Biochemist: The site on proteasome assembly chaperone 3 from Cryptococcaceae is mostly loop, with a phenylalanine and a proline set among charged and polar residues. How does a nanobody cover the greasy part while accommodating the charges?

Target: MSSLLEESHPAQSVSNISATSKPPAPPPSPIRTYTLRRDICAVPTDLLIQTFDDRVLVIVTQSGKVGCLTQATLPQFTPLPTPPPPSQDLQQIPPHLQILSILPPPPPQTTLTPLLGSPPQQALHELYVSQIATLVWWALQTSGEARKGVVVGLALKREKGEGRADEDGEEEGLVEKERERYAGILDLVSQWPGSGE

Starting nanobody: QVQLVETGGGLVQAGGSLRLSCVASGGTSSIDAMGWFRQAPGKERDFVAGINVKDGTTYYQDSVKGRFTISRDNAKNTVYLQMNSLKPEDTAVYYCKADIEVDPGSGYYKAVWGRGTLVTVSS

Co-folded model of the target and the binder:
């Protein structure tokens, strides 16, 4: 059987690598993996998309561990809603929020199934999951692939809902930060070109 | 395994009609859904219409509703796209697609595509 090649021989502790190394064979069914990192609202944010035979896994992390997984499903060939037409106001929208004006709405037939855990804010979590899945389905359709169920896990930096700084305008600022985080995360997911078959 | 062959494309004047056919052959019992996509020059491939082969449910892109009709002949493993009231913006290569369920009930689907048939609508 093939074994993993040790990539860090000079800098690593002694390993159990056999004295006779075998060239690794290509994996027979590699899991296609896409990663992208971006700072969103000054928070380092990592996107991981893994494509399996029957599912696409989407993980977005800013801090902590993913404590909740939710699956979104949609029947094959259910039409995906098209993005809204371009607005003449688009150029007046700050660039980091422009994604919000062109998002395709989630199909009403979308089924959300909790797989693990409970999200801290159920309605917000479902909004993220359904919208992320819709972007994934568009990417699959555009690349000519069959539709797959989408499993989403989020580990987002918690905004303190108490905005308990002593300024009266901070409630407006907290709502705007949440919009910016939402837009940034969806823009990040929108960069995925599909699995590449 | 499954192979798809489209026919029926051609040149037609605006306001005219065409009927496309897609014949499936090979392991056709595994087909879950069939449908049509189109690609205009310089554009991405877009969904047009689809049909679920088990229950007959049909789906249409909004821009073709009321003008296009998808249907299936189960005995011939053939899907048709009747295209009426054609417009120049309908000009595209039309591709047939089938979604194959690899294992029943698994949720694992593979896409199979035809070679495409050109539809040109002149003004």
């Amino acid at each position: 059987m093939s074994s993993l090649l040790e990539e860090s021989h000079p800098a690593q502790s002694v390993s159990n690598i056999s004295a006779t190394s075998k060239p690794p064979a290509p994996p027979p069914s590699p899991i296609r993996t896409y990663t992208l990192r971006r700072d969103i609202c000054a928070v380092p944010t990592d996107l991981l998309i893994q494509t399996f035979d029957d599912r696409v896994l989407v993980i977005v992390t800013q801090s902590g561990k993913v404590g909740c997984l939710t699956q979104a499903t949609l029947p094959q060939f259910t039409p995906l809603p098209t993005p809204p037409p371009p607005s003449q106001d688009l150029q007046q929208i700050p660039p980091h929020l422009q994604i919000l004006s062109i998002l395709p709405p989630p199909p009403p037939q979308t089924t959300l199934t909790p797989l693990l855990g409970s999200p801290p804010q159920q309605a917000l979590h479902e909004l993220y999951v359904s919208q992320i899945a819709t972007l994934v389905w568009w990417a699959l359709q555009t690349s000519g692939e069959a539709r797959k169920g989408v499993v989403v896990g989020l580990a987002l930096k918690r905004e303190k809902g108490e905005g308990r700084a002593d300024e009266d305008g901070e409630e407006e600022g907290l709502v705007e930060k949440e919009r910016e985080r939402y837009a940034g995360i969806l823009d990040l997911v929108s960069q995925w070109p599909g699995s590449g078959e | 395994q499954v192979q798809l062959v489209e026919t029926g494309g051609g040149l037609v004047q605006a306001g005219g009609s065409l009927r496309l056919s897609c014949v499936a052959s090979g392991g056709t019992s595994s087909i879950d859904a069939m449908g049509w996509f189109r690609q205009a020059p310089g554009k991405e491939r877009d969904f047009v219409a689809g049909i679920n082969v088990k229950d007959g449910t049909t789906y249409y892109q909004d821009s073709v509703k009321g003008r296009f009709t998808i249907s299936r002949d189960n005995a011939k493993n053939t899907v048709y796209l009747q295209m009426n009231s054609l417009k120049p913006e309908d000009t595209a290569v039309y591709y047939c697609k089938a979604d194959i369920e690899v294992d029943p009930g698994s949720g694992y689907y593979k896409a199979v595509w035809g070679r495409g048939t050109l539809v040109t609508v002149s003004s």

Structural biologist: The structures and effects discussed here come from a model, so they are plausible but untested predictions. Numbering runs sequentially along each chain, without an antibody scheme.

The starting binder surrounds target Phe77 with Ala33, Phe37, Phe47, Tyr59, Lys97 and Asp99. In its CDR3, Tyr108 rests against target Asp53 and Asp54, Tyr109 against Gln76, and Ala111 against Glu145 and Ala146. Binder Lys97 and Trp113 hydrogen-bond to the backbone of target Glu145 and Gly144, respectively.

Biochemist: What does D32E/G50R/D99E do in the first round?

Structural biologist: Predicted affinity falls sharply, and the model finds no reliable pose. Originally, binder Asp32 grazes target Gln76, Gly50 grazes Phe77, and Asp99 lies against that ring. Longer charged side chains may crowd it, though no single substitution can be blamed.

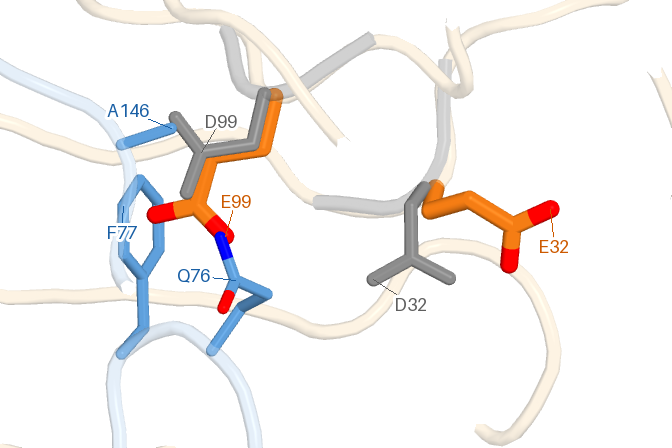
D99E and D32E overlaid on the earlier pose near Gln76, Phe77 and Ala146, with old side chains gray, new ones orange and target residues blue. These views use one predicted model apiece and draw its polar contacts as dashes; only those that persist from model to model count as bonds in the text.

Biochemist: And G107V alone?

Structural biologist: The binder is far less likely to bind, by the model. Its CDR3 Gly107 lightly touches target Asp54 and Arg55, and the variant has no dependable placement. Valine offers those charges no partner, and its branching may strain the loop.

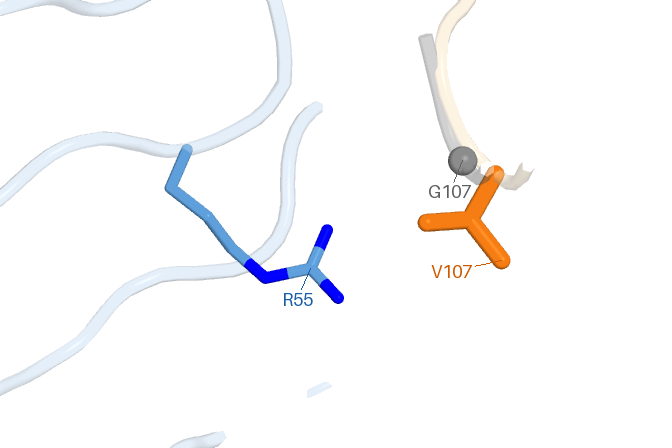
G107V overlaid on the earlier pose beside target Arg55.

Biochemist: What about G35E/Y59E/Y109F?

Structural biologist: Predicted affinity falls steeply, leaving the pose uncertain. Binder Tyr59, in CDR2, covers target Phe77, Thr78 and Pro79, a surface that glutamate probably suits poorly. The variant also puts charge at binder position 35, beside Phe77, and removes a hydroxyl from the ring touching Gln76.

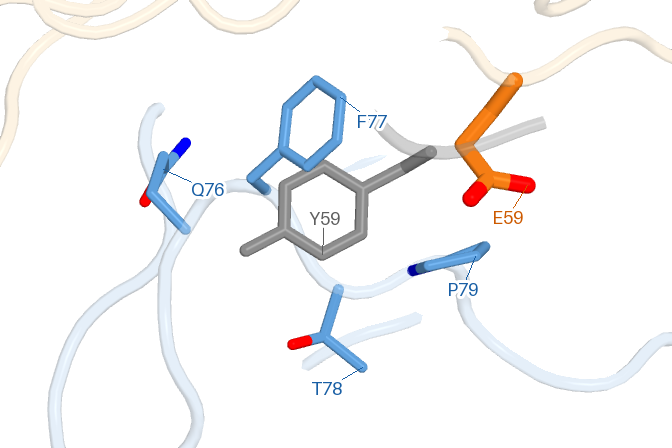
Y59E with target Gln76, Phe77, Thr78 and Pro79.

Biochemist: How does G35S/Y108Q/A111S fare?

Structural biologist: By the model, it is much less likely to bind, and no clear complex emerges. The binder loses its ring against target Asp53 and Asp54 and gains hydroxyls near Phe77 and Ala146. Polar groups can be costly to bury without partners, which may matter here.

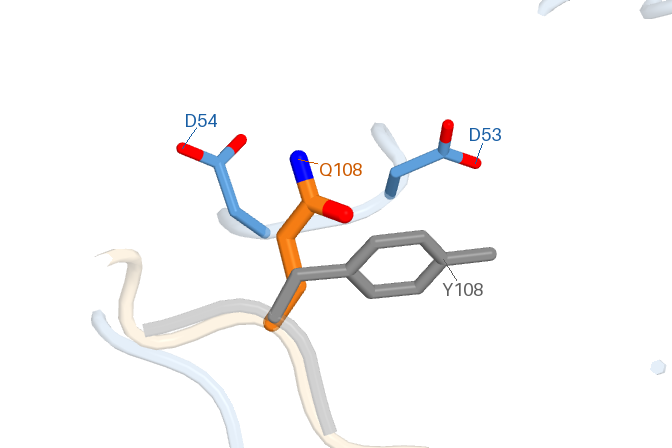
Y108Q overlaid on the earlier pose near target Asp53 and Asp54.

Biochemist: Next is G35R/D99R/Y108I.

Structural biologist: There is a large fall in predicted affinity, with no trustworthy pose. Both arginines replace smaller binder residues bordering target Phe77, so crowding and charge repulsion are plausible. Isoleucine also removes the flat ring beside target Asp53 and Asp54.

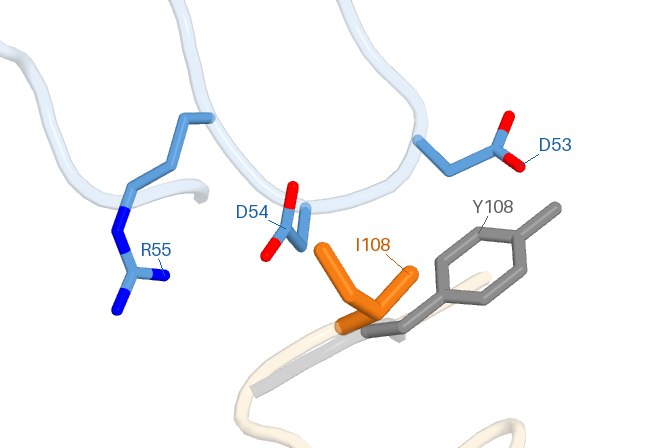
Y108I overlaid on the earlier pose near target Asp53, Asp54 and Arg55.

Biochemist: What happens with just Y109S?

Structural biologist: Predicted affinity falls a long way, and the model cannot place the binder with confidence. Tyrosine lies against target Gln76. Serine keeps a hydroxyl but little else, suggesting that this contact needs side-chain bulk.

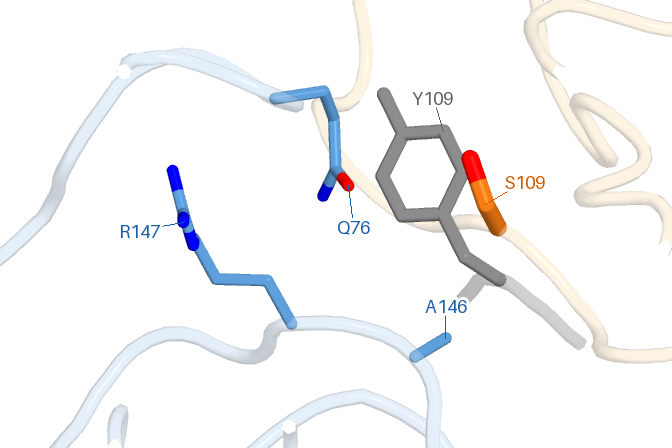
Y109S with target Gln76, Ala146 and Arg147.

Biochemist: And K110R?

Structural biologist: The model makes it less likely to bind. Lysine and arginine at this CDR3 position both carry positive charge and only brush target Ala146, so the contacts do not explain the decline.

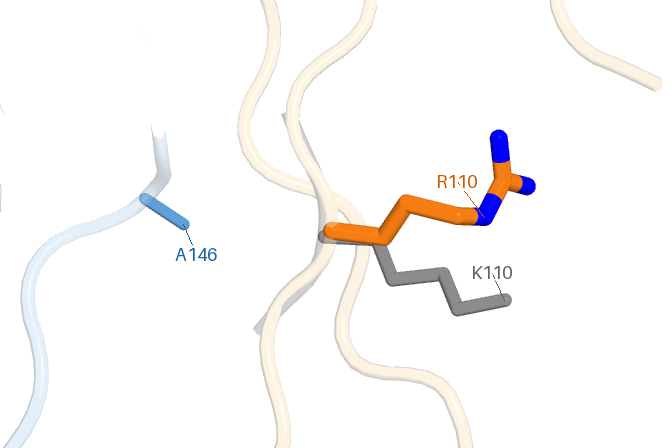
K110R beside target Ala146.

Biochemist: What comes of G35F/G107R/Y108H?

Structural biologist: Binding becomes far less likely, by the model, and the pose is unresolved. Phenylalanine may crowd target Phe77 where glycine only skims it. Binder Arg107 could repel target Arg55, while histidine shrinks the ring that meets Asp53 and Asp54.

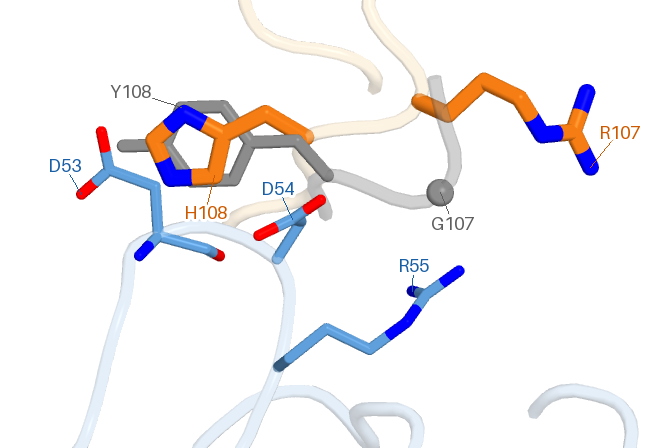
Y108H and G107R overlaid on the earlier pose near target Asp53, Asp54 and Arg55.

Biochemist: What does I100L do?

Structural biologist: Predicted affinity rises, making this the best design so far, and Leu100 carries forward. Neither side chain touches the target consistently. Moving the branch away from the backbone might help CDR3 settle, but that is an inference.

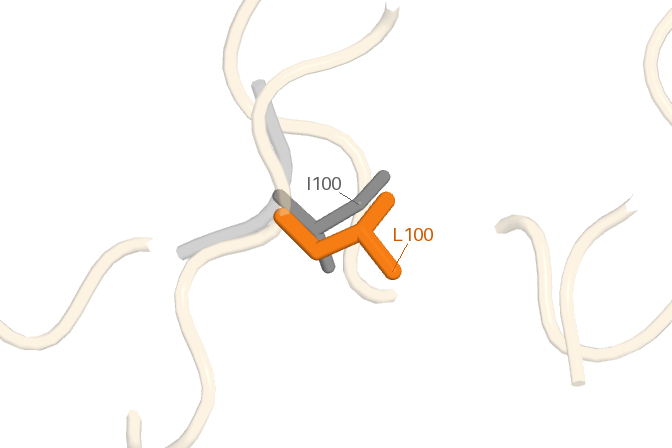
I100L, with no target residue close enough to be drawn.

Biochemist: On that design, how does M34V/G107E/Y109L fare?

Structural biologist: Predicted affinity falls markedly, with no convincing pose. Before substitution, binder Met34 grazes target Phe77, Gly107 grazes Asp54 and Arg55, and Tyr109 rests on Gln76. Glutamate would face both an acid and a base, and the other two side chains shrink, but the cause is unclear.

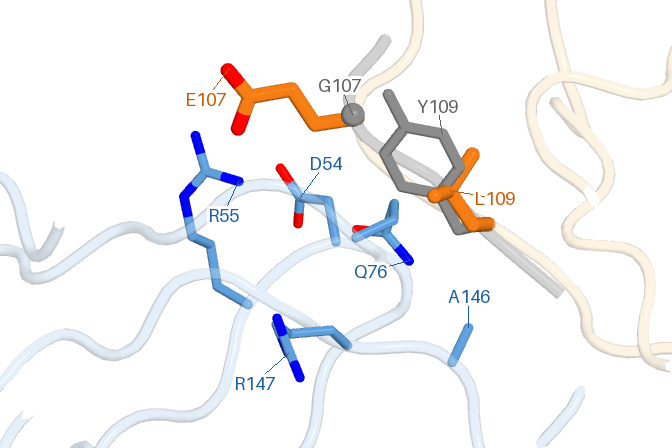
Y109L and G107E overlaid on the earlier pose near target Asp54, Arg55 and Gln76.

Biochemist: And G35I/Y108F/Y109W?

Structural biologist: This is much less likely to bind, by the model, which gives no firm pose. The binder loses a hydroxyl near target Asp53 and Asp54 and gains bulk beside Gln76 and Phe77. Extra hydrophobic surface presumably helps only where it fits.

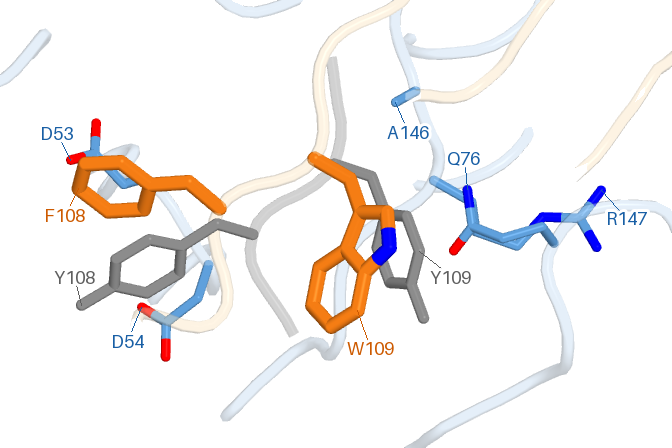
Y109W and Y108F overlaid on the earlier pose near target Asp53, Asp54 and Gln76.

Biochemist: What about G35A/D99W/K110N?

Structural biologist: Predicted affinity falls heavily, and the binder's position is uncertain. In the best design so far, Asp99 contacts target Phe77 and hydrogen-bonds to Gln76, an arrangement that bulky tryptophan is unlikely to reproduce. The added methyl near Phe77 or the lost charge near target Ala146 could also contribute.

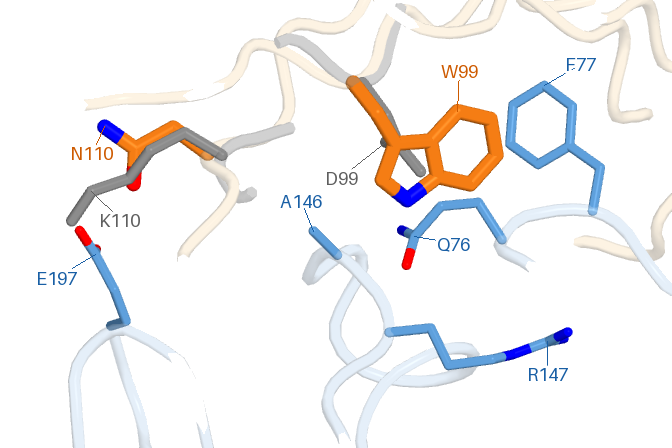
D99W and K110N overlaid on the earlier pose near target Gln76, Phe77, Ala146 and Arg147.

Biochemist: What is the result of K97R/G107E/Y109L?

Structural biologist: It is more likely to bind, by the model, and all three substitutions join Leu100 in the best design so far. Binder Arg97 keeps lysine's contact with target Phe77 and its hydrogen bond to the Glu145 backbone. Glu107 gains a salt bridge to target Arg55, despite sitting near the like-charged Asp54, and Leu109 still meets Gln76. Meanwhile, binder Asp99 no longer packs against Phe77, nor Tyr108 against Asp54.

The salt bridge may help, but G107E/Y109L also appears in the unfavorable round with M34V. Its value therefore seems to depend on the accompanying residues.

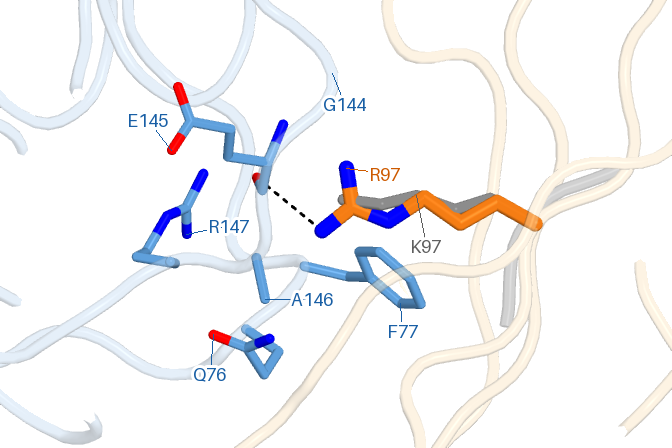
K97R with target Phe77, Gly144, Glu145 and Ala146.

Biochemist: From there, what does D32E/M34V/S106T do?

Structural biologist: Predicted affinity is essentially unchanged, so these are not kept. Binder positions 32 and 106 make no lasting target contact before or after, and valine at 34 brushes target Phe77 as methionine does. M34V is evidently tolerable in this setting.

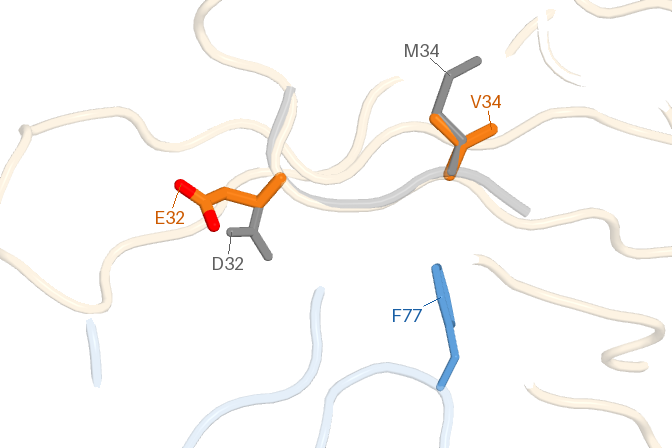
M34V and D32E with target Phe77.

Biochemist: And D32E/M34V/E101L?

Structural biologist: Predicted affinity rises, and all three are kept. Binder Val34 again grazes target Phe77, while positions 32 and 101 have no steady contact with either side chain. Comparison with the previous round points toward E101L, although S106T is also absent. Replacing a charge with leucine might stabilize CDR3, but the contacts offer no explanation.

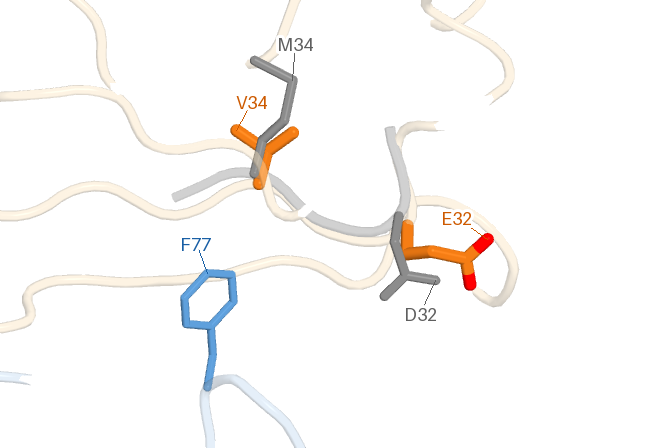
M34V and D32E shown with target Phe77.

Biochemist: Which design comes out best overall?

Structural biologist: The one carrying D32E/M34V/K97R/I100L/E101L/G107E/Y109L. Its predicted affinity is far above that of the start, and the model is confident in its interface.

Final nanobody: QVQLVETGGGLVQAGGSLRLSCVASGGTSSIEAVGWFRQAPGKERDFVAGINVKDGTTYYQDSVKGRFTISRDNAKNTVYLQMNSLKPEDTAVYYCRADLLVDPGSEYLKAVWGRGTLVTVSS

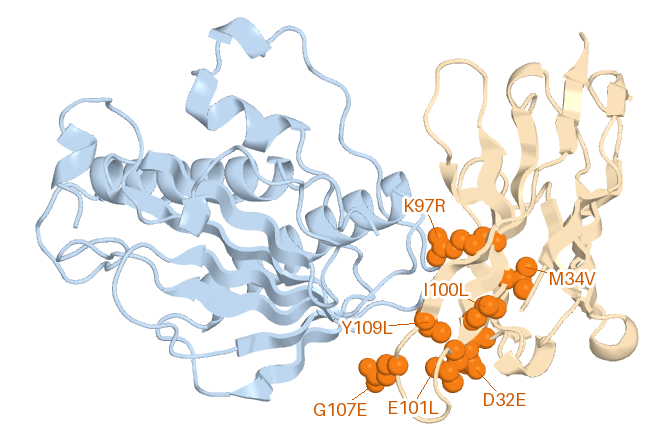
The whole final complex, with the target pale blue, the binder pale orange and side chains that differ from the start as orange spheres.

Biochemist: So what does this target want from a binder?

Structural biologist: The predictions favor enclosing target Phe77 with a small Ala33, aromatic Phe37, Phe47 and Tyr59, and the long side chain of Arg97. Those binder aromatics also reach target Gln141, Pro79, Pro75 and Thr78.

Around that center, they favor an acidic Glu107 paired with target Arg55, Tyr108 against Asp53, and a substantial side chain such as Leu109 against Gln76, with Glu107 and Leu109 favored only alongside Arg97. Binder Ala111 fits against target Ala146, and Trp113 hydrogen-bonds to the Gly144 backbone. Leucines at binder positions 100 and 101 appear to help without steady target contact.

The clearest things to avoid in the binder are valine at 107, serine at 109 and arginine at 110, each unfavorable alone. The predictions also favor keeping binder Gly35, Asp99 and Tyr108, and not adding bulk beside target Phe77, though that evidence comes only from combined substitutions.